The target was a Nudix hydrolase domain-containing protein from Chloroflexota, possibly a single domain of it. The binder was a nanobody, numbered sequentially along its chain.

Target sequence: MDILTLMEEIQATARTGLAFSSNEYDRQRYQHLLTLVTNHYADLLQLPENEVLRRFQAETGCITPKLGADAAIFNQAGQILLMERVDGSGWCLPCGWVEVNETPAEAALREAYEETGLIVEAVRLVGVYSRKAGYEYSPHSMTAIVHLCHVISGSLTLSHEGKALQYWALDAVPRWHARHELYARDAWACLQSGAKWQAVSQ

Starting nanobody: QVQLQESGGGLVQAGGSLRLSCAASGYTSSINVMGWYRQAPGKEREFVAAIYRSGLTLYADSVKGRFTISRDNAKNTVYLQMNSLKPEDTAVYYCAASLPGSGSNRYWGQGTQVTVSS

Predicted structure:
Amino acid sequence: MDILTLMEEIQATARTGLAFSSNEYDRQRYQHLLTLVTNHYADLLQLPENEVLRRFQAETGCITPKLGADAAIFNQAGQILLMERVDGSGWCLPCGWVEVNETPAEAALREAYEETGLIVEAVRLVGVYSRKAGYEYSPHSMTAIVHLCHVISGSLTLSHEGKALQYWALDAVPRWHARHELYARDAWACLQSGAKWQAVSQ
Amino acid sequence: QVQLQESGGGLVQAGGSLRLSCAASGYTSSINVMGWYRQAPGKEREFVAAIYRSGLTLYADSVKGRFTISRDNAKNTVYLQMNSLKPEDTAVYYCAASLPGSGSNRYWGQGTQVTVSS
């Protein structure tokens, strides 16, 4: 890991901690980490420390959509792999937030492994799906990036985030989480279209 | 066609280290991901680690923090650095390579024995 990658991970952790911590001692620890990172960035970038700190502080509570990644995985029977969420909101594709230093495709591959035990490859972009704040299960605006994936290896292993893992026929899913039915049906059309697929932009 | 050749296996005491190599030859430009799998006597083959063309790495929970997969693109070679070895790591280690869009079509090496004595 090079020094810039390390510094980016540390500052992202500190800013996340400042955004969500209510404990004054923990906030002081995160602020200290941010200050340390600021000093190093100022040296590396040849910028005044107060300018670097101002840039980091302006990005705490950042007002950009949260970026998610989803993996659509079909078996030979044309069924899609879904996870039943522990929160009772229904069945979803393997998914999660895109992390710092990670592309959306890499996030989809990682989340598929972490949530299902499957090693997959990204075959094609299904689409980019933006949602404004106020949706029933998320008060934040977000963008979901859905990839069609193929299984390379692995065995189904349920993570702590899920209640169950199962392949489903699309029309047999008892309850879909949020907009995941849209993602799944578009992923099916993507699979059927092959190289002719034009990614969804919403 | 792709051929995979493992090397670097052997006998090592618990707590020791070993570095496996997997050299790929043939039509290697189509390989999307390379990985290591292992099979202990009487057990099913299990995933150890993978590295994608993008540089993404994945590790089985049982080896996370102890094993490091890496790639030398100039040599078409993937390495598995195995540190803090335990007797439970004793297995035949196989290198595998996967092609884009093939799903289950993968090339396999012949395997290299790793034996960790207590």

The target's site combined a helical face (Glu106, Leu109, Arg110, Tyr113) with strand residues Ile119 to Ala122 and His150 to Ser153. Initially the nanobody's CDR2 lay against the helix, while CDR1 and CDR3 met the strands. All structures and binding effects here, however plausible, were computed rather than measured.

## Mutant 1

Per the model, Pro100Trp with Gly103Pro probably impaired recognition severely. Both CDR3 positions had only grazed the target near its Glu121, and the mutant had no reliable pose. Such light contacts did not explain the loss, though altered loop shape might.

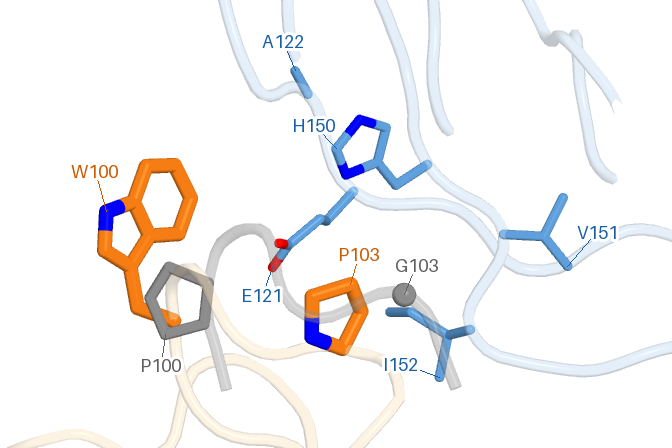
Gly103Pro and Pro100Trp near target Glu121, His150 and Ile152, with old side chains gray, new ones orange and target residues blue. These views use one predicted model apiece and draw its polar contacts as dashes; the text follows the consensus of the predictions, so the two can differ.

## Mutant 2

Relative to the parent sequence, Ser102Glu, Ser104Asn and Arg106Leu strengthened the predicted association. In CDR3, Leu106 packed against target Ile152, which arginine had only brushed, a plausible hydrophobic gain. Glu102 and Asn104 stayed peripheral. Binder Leu58 gained contact with target Arg110, while binder Tyr37 lost its packing against Ser153. All three edits were carried forward.

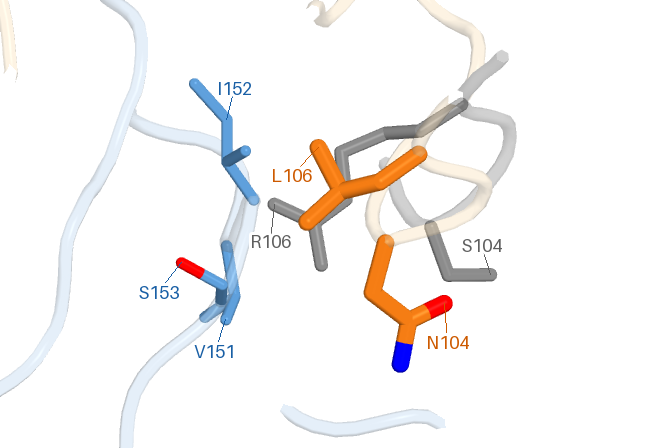
Arg106Leu and Ser104Asn beside target Val151, Ile152 and Ser153.

## Mutant 3

Tyr52Val, Leu58Pro and Leu106Phe were predicted to make a far poorer binder, with no dependable pose. Binder Tyr52 had packed against target Leu109 and hydrogen-bonded to the Val120 backbone, a bond valine's side chain cannot make. Proline may also have distorted the strand holding position 58 against target Tyr113.

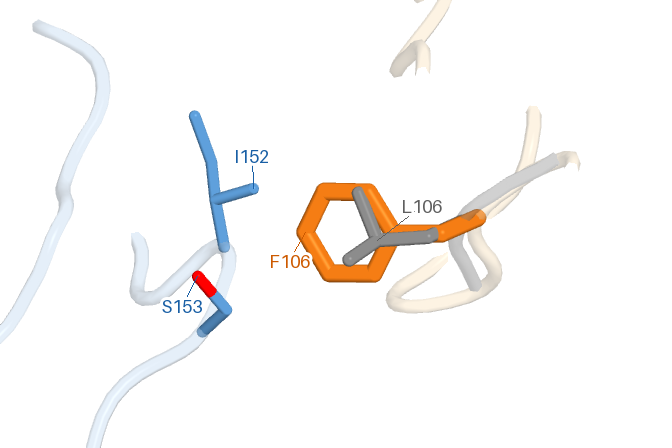
Leu106Phe near target Ile152 and Ser153, overlaid on the parent's pose.

## Mutant 4

Adding Leu58Ile, Gly101Asp and Asn104Thr was expected to make binding much weaker. Binder Ile58 kept target Tyr113 but traded Arg110 for Ile119, and Thr104 remained marginal. Asp101 lost glycine's backbone hydrogen bond to target Glu121, perhaps because the two carboxylates repelled each other.

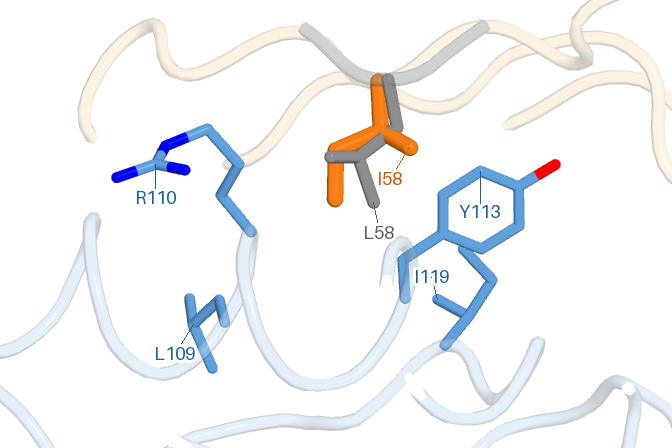
Leu58Ile among target Leu109, Arg110, Tyr113 and Ile119.

## Mutant 5

In the model, Asn32Phe, Ser54Arg and Leu56Phe probably impaired recognition. Binder Phe32 packed against target Glu121 and Ile152, and Phe56 added contact with Arg110. However, the hydrogen bonds from binder Asn32 to Glu121 and Ser54 to Glu106 disappeared, as did Ser98's packing on Ile152. Extra nonpolar contact apparently did not compensate.

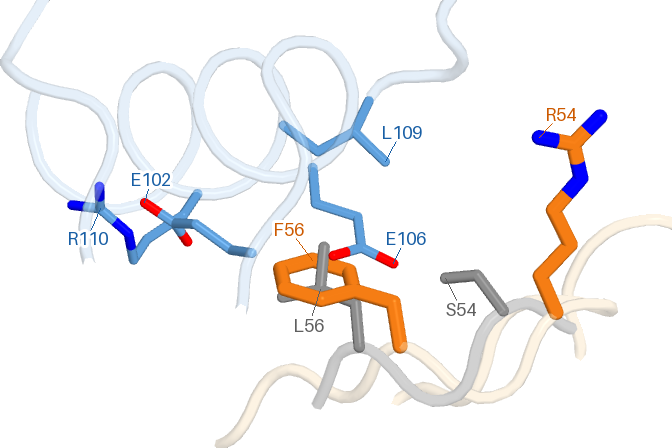
Leu56Phe and Ser54Arg near target Glu106, Leu109 and Arg110.

## Mutant 6

Compared with the parent sequence, Leu58Asp, Tyr59His and Asn104Asp greatly weakened the computed association, leaving no trustworthy pose. Positions 59 and 104 had made only glancing contacts. Suspicion therefore fell on position 58, where a short, charged side chain replaced the leucine covering target Arg110 and Tyr113.

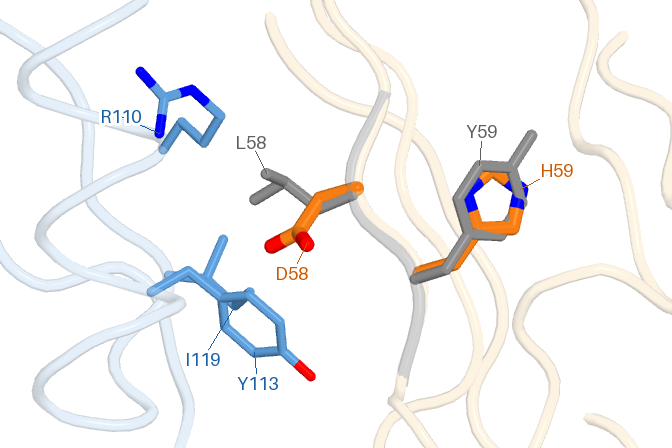
Leu58Asp and Tyr59His near target Arg110, Tyr113 and Ile119, overlaid on the parent's pose.

## Mutant 7

Leu58Val, Tyr59Phe and Gly103Ala left a much poorer predicted binder. The shorter Val58 retained target Tyr113 but lost Arg110. Meanwhile, binder Phe59 made a backbone hydrogen bond to Tyr113, and Ala103 packed against His150. These modest shifts did not account for so large a drop.

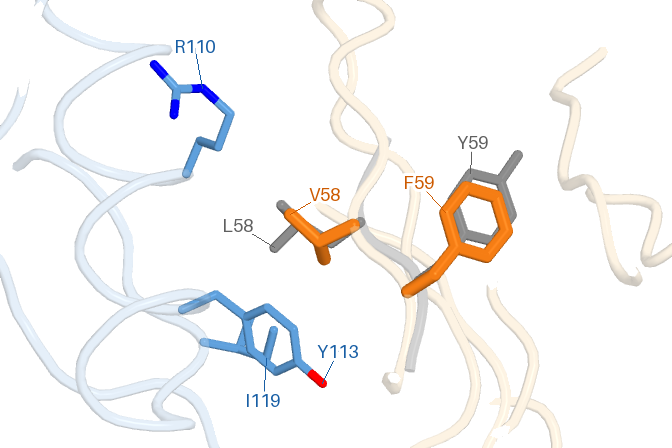
Leu58Val and Tyr59Phe beside target Arg110, Tyr113 and Ile119.

## Mutant 8

Introducing Tyr52Arg, Ser54Tyr and Leu58Lys was expected to weaken binding sharply. No convincing pose emerged. Two positive charges replaced the binder residues covering target Leu109 and Tyr113, and a bulky ring replaced the serine bonded to Glu106. Any of these could have disrupted the fit.

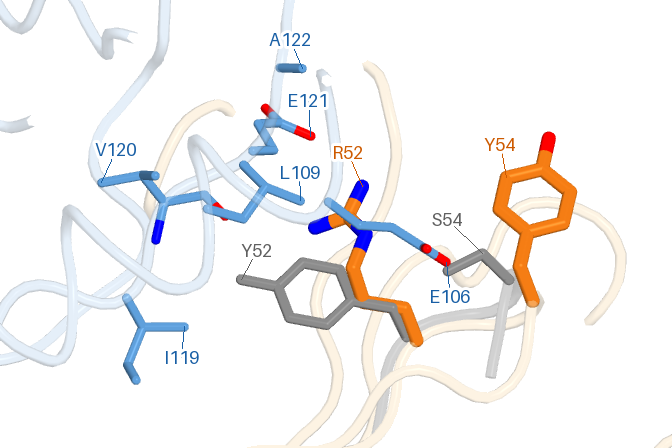
Tyr52Arg and Ser54Tyr near target Glu106, Leu109 and Val120, overlaid on the parent's pose.

## Mutant 9

According to the model, Tyr52Ile, Leu56Asn and Leu106Ile probably damaged recognition badly, and the binder could not be placed reliably. Binder Tyr52 and Leu56 had shared target Leu109. Losing the tyrosine's ring and hydroxyl while making position 56 polar plausibly dismantled that patch.

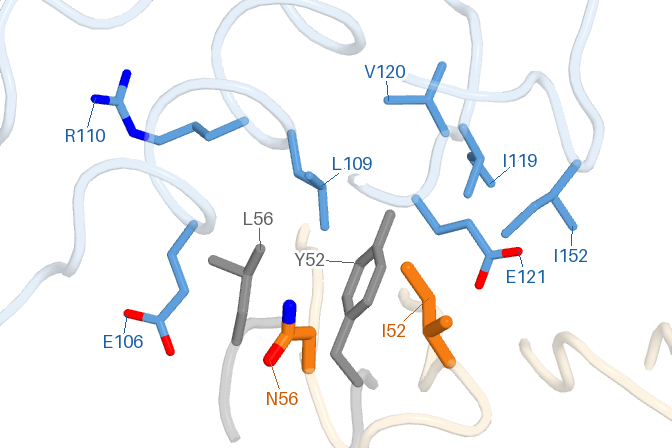
Tyr52Ile and Leu56Asn near target Glu106, Leu109 and Val120.

## Mutant 10

Against the parent sequence, Ser54Ile, Leu56Lys and Tyr59Phe weakened the predicted association. Binder Ile54 packed against target Glu106 but lost the hydrogen bond. Lys56 formed a salt bridge with the target's Glu102, yet left Leu109 and approached the like-charged Arg110, which may have offset that gain. Position 59 stayed peripheral.

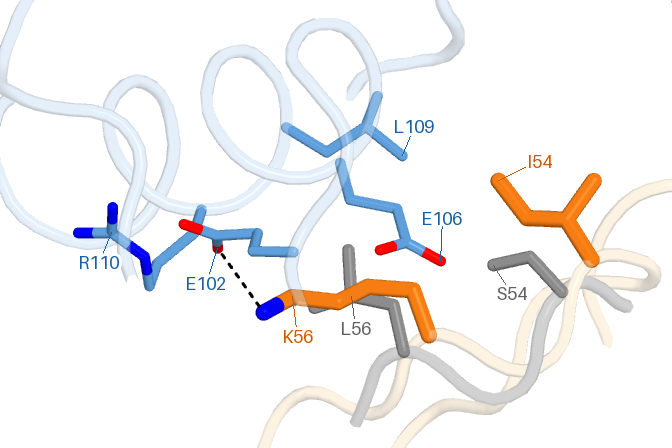
Leu56Lys and Ser54Ile among target Glu102, Glu106, Leu109 and Arg110.

## Mutant 11

Tyr59Lys and Leu106Asn were predicted to leave the binder essentially unchanged. Asn106 gave up target Ile152, and binder Leu58 lost Arg110. In possible compensation, backbone hydrogen bonds appeared from binder Lys59, Gly103 and Asn104 to target Tyr113, Glu121 and Val151, respectively. The parent sequence was retained.

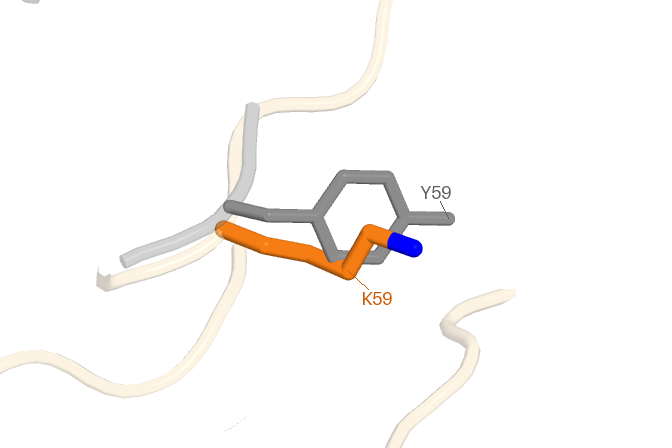
Tyr59Lys, with no target residue close enough to be drawn.

## Mutant 12

Adding Arg53Val and Pro100Trp was expected to tighten binding. Position 53 in CDR2 made no stable contact before or after, and Trp100 only skimmed target Glu121 and Ala122. Binder Asn104 gained packing against target Ile152 as Val33 and Leu106 lost theirs, and Leu58 left Arg110. The contacts did not explain the improvement. Both edits were carried forward.

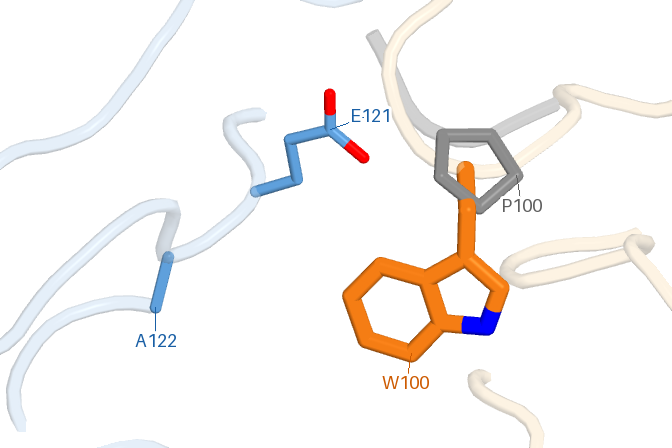
Pro100Trp beside target Glu121 and Ala122.

## Mutant 13

Per the model, Leu56Ala, Gly101Leu and Leu106Thr probably impaired recognition severely, with no credible pose. Alanine offered little to replace leucine's packing against target Glu106 and Leu109. A side chain at binder position 101 may also have obstructed the backbone's approach to target Glu121.

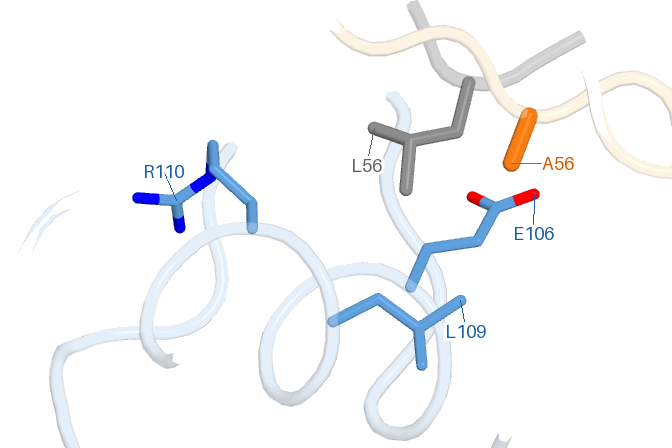
Leu56Ala near target Glu106, Leu109 and Arg110.

## Mutant 14

Relative to the parent sequence, Leu56Ile, Ser98Gly and Leu99Trp greatly weakened the modelled association. The pose became uncertain. Glycine removed the side chain that had met target Ile152, tryptophan added bulk near Glu121, and isoleucine changed the branching against Leu109. Their effects could not be separated.

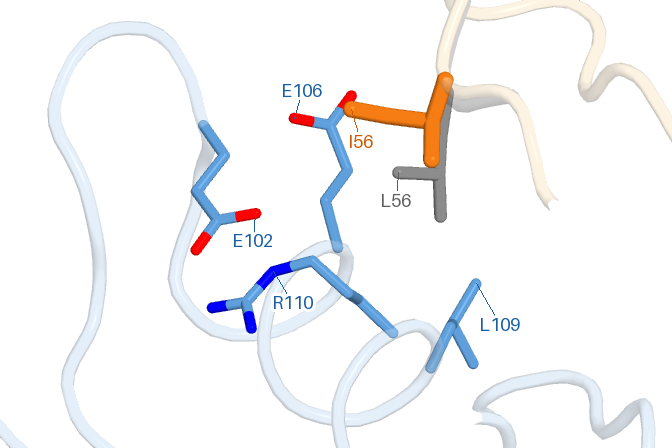
Leu56Ile near target Glu106, Leu109 and Arg110.

## Mutant 15

Ser29Asp, Val33Leu and Gly103Pro were predicted to make a better binder. In CDR1, position 29 stayed off the interface, while the longer Leu33 packed against target Ile152, which valine had only grazed. Binder Pro103 settled against His150, and Leu106 regained Ile152 as Asn104 released it. Fuller nonpolar coverage plausibly helped. All three edits were kept.

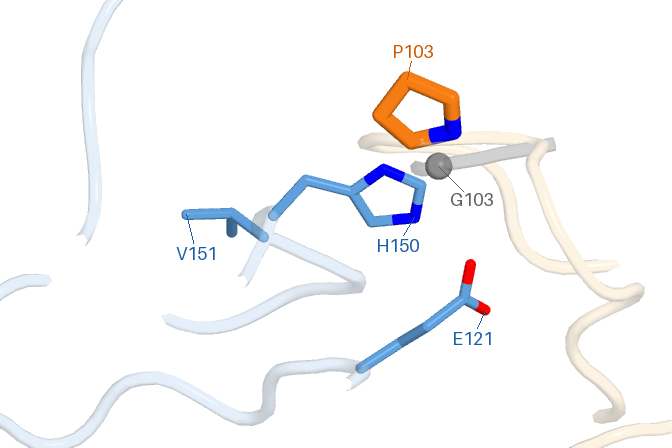
Gly103Pro beside target Glu121, His150 and Val151.

## Mutant 16

Adding Leu58Tyr, Asn105Phe and Leu106Tyr was expected to make binding far weaker. No reliable pose was found. Binder Leu58 had fitted against target Tyr113 and Ile119, and Leu106 against Ile152, which Asn105 also skimmed. Three aromatic rings may have crowded these surfaces.

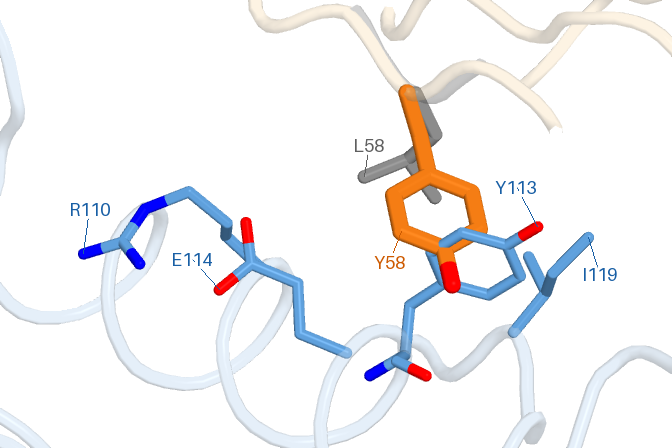
Leu58Tyr near target Arg110, Tyr113 and Ile119, overlaid on the parent's pose.

## Mutant 17

In the model, Ser54Asn and Leu56Tyr probably impaired recognition severely. Binder Asn54 kept the hydrogen bond to target Glu106 but lost serine's packing there. Tyr56 bonded to the target's Glu102 and, like lysine earlier, left Leu109, suggesting that a new polar bond was a poor exchange for that contact.

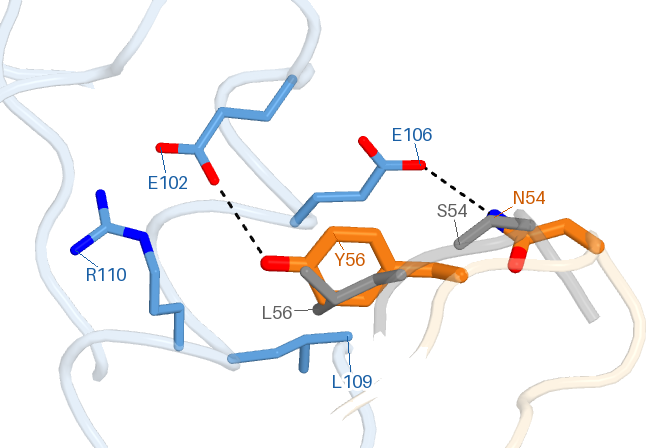
Leu56Tyr and Ser54Asn among target Glu102, Glu106, Leu109 and Arg110.

## The resulting design

Mutant 15 was the best overall, predicted to bind far better than the start, with a confidently modelled interface. It carried Ser29Asp, Val33Leu, Arg53Val, Pro100Trp, Ser102Glu, Gly103Pro, Ser104Asn and Arg106Leu. Pro100Trp and Gly103Pro had fared badly together in mutant 1, so their effect apparently depended on the surrounding sequence.

Final nanobody: QVQLQESGGGLVQAGGSLRLSCAASGYTDSINLMGWYRQAPGKEREFVAAIYVSGLTLYADSVKGRFTISRDNAKNTVYLQMNSLKPEDTAVYYCAASLWGEPNNLYWGQGTQVTVSS

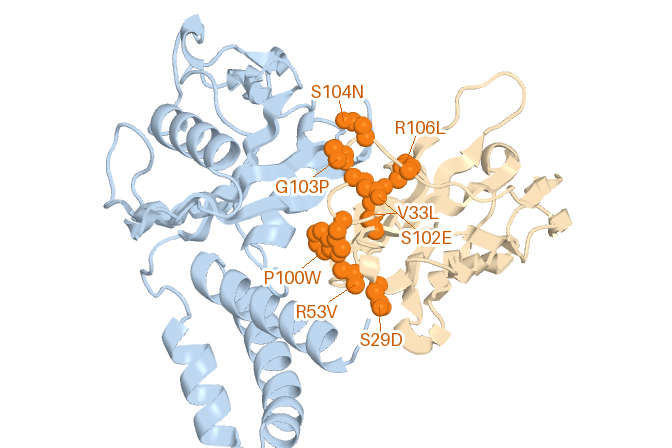
The final complex, with the target pale blue, the binder pale orange and side chains changed from the start as orange spheres.

## What the target wanted

On the helical side, the predictions favored the original CDR2 contacts: binder Tyr52 on target Leu109 and the Val120 backbone, a small Ser54 bonded to Glu106, Leu56 on Leu109, and Leu58 with framework Phe47 on Tyr113 and Ile119. Every mutant altering position 52, 54, 56 or 58 fared worse, though each carried several edits.

On the strands, they favored binder Leu33, Ser98 and Leu106 around target Ile152, although Leu106 was replaceable in one mutant. Binder Pro103 covered His150, and Trp100 packed against Glu121. Hydrogen bonds joined binder Asn32 and the Gly101 backbone to target Glu121, the Asn104 backbone to Val151, and Tyr37 to Ser153.

The predictions argued against charge, extra bulk or shortening at binder positions 52, 56 and 58, against any side chain at 101, and against trading hydrophobic contact with target Leu109 for a polar bond.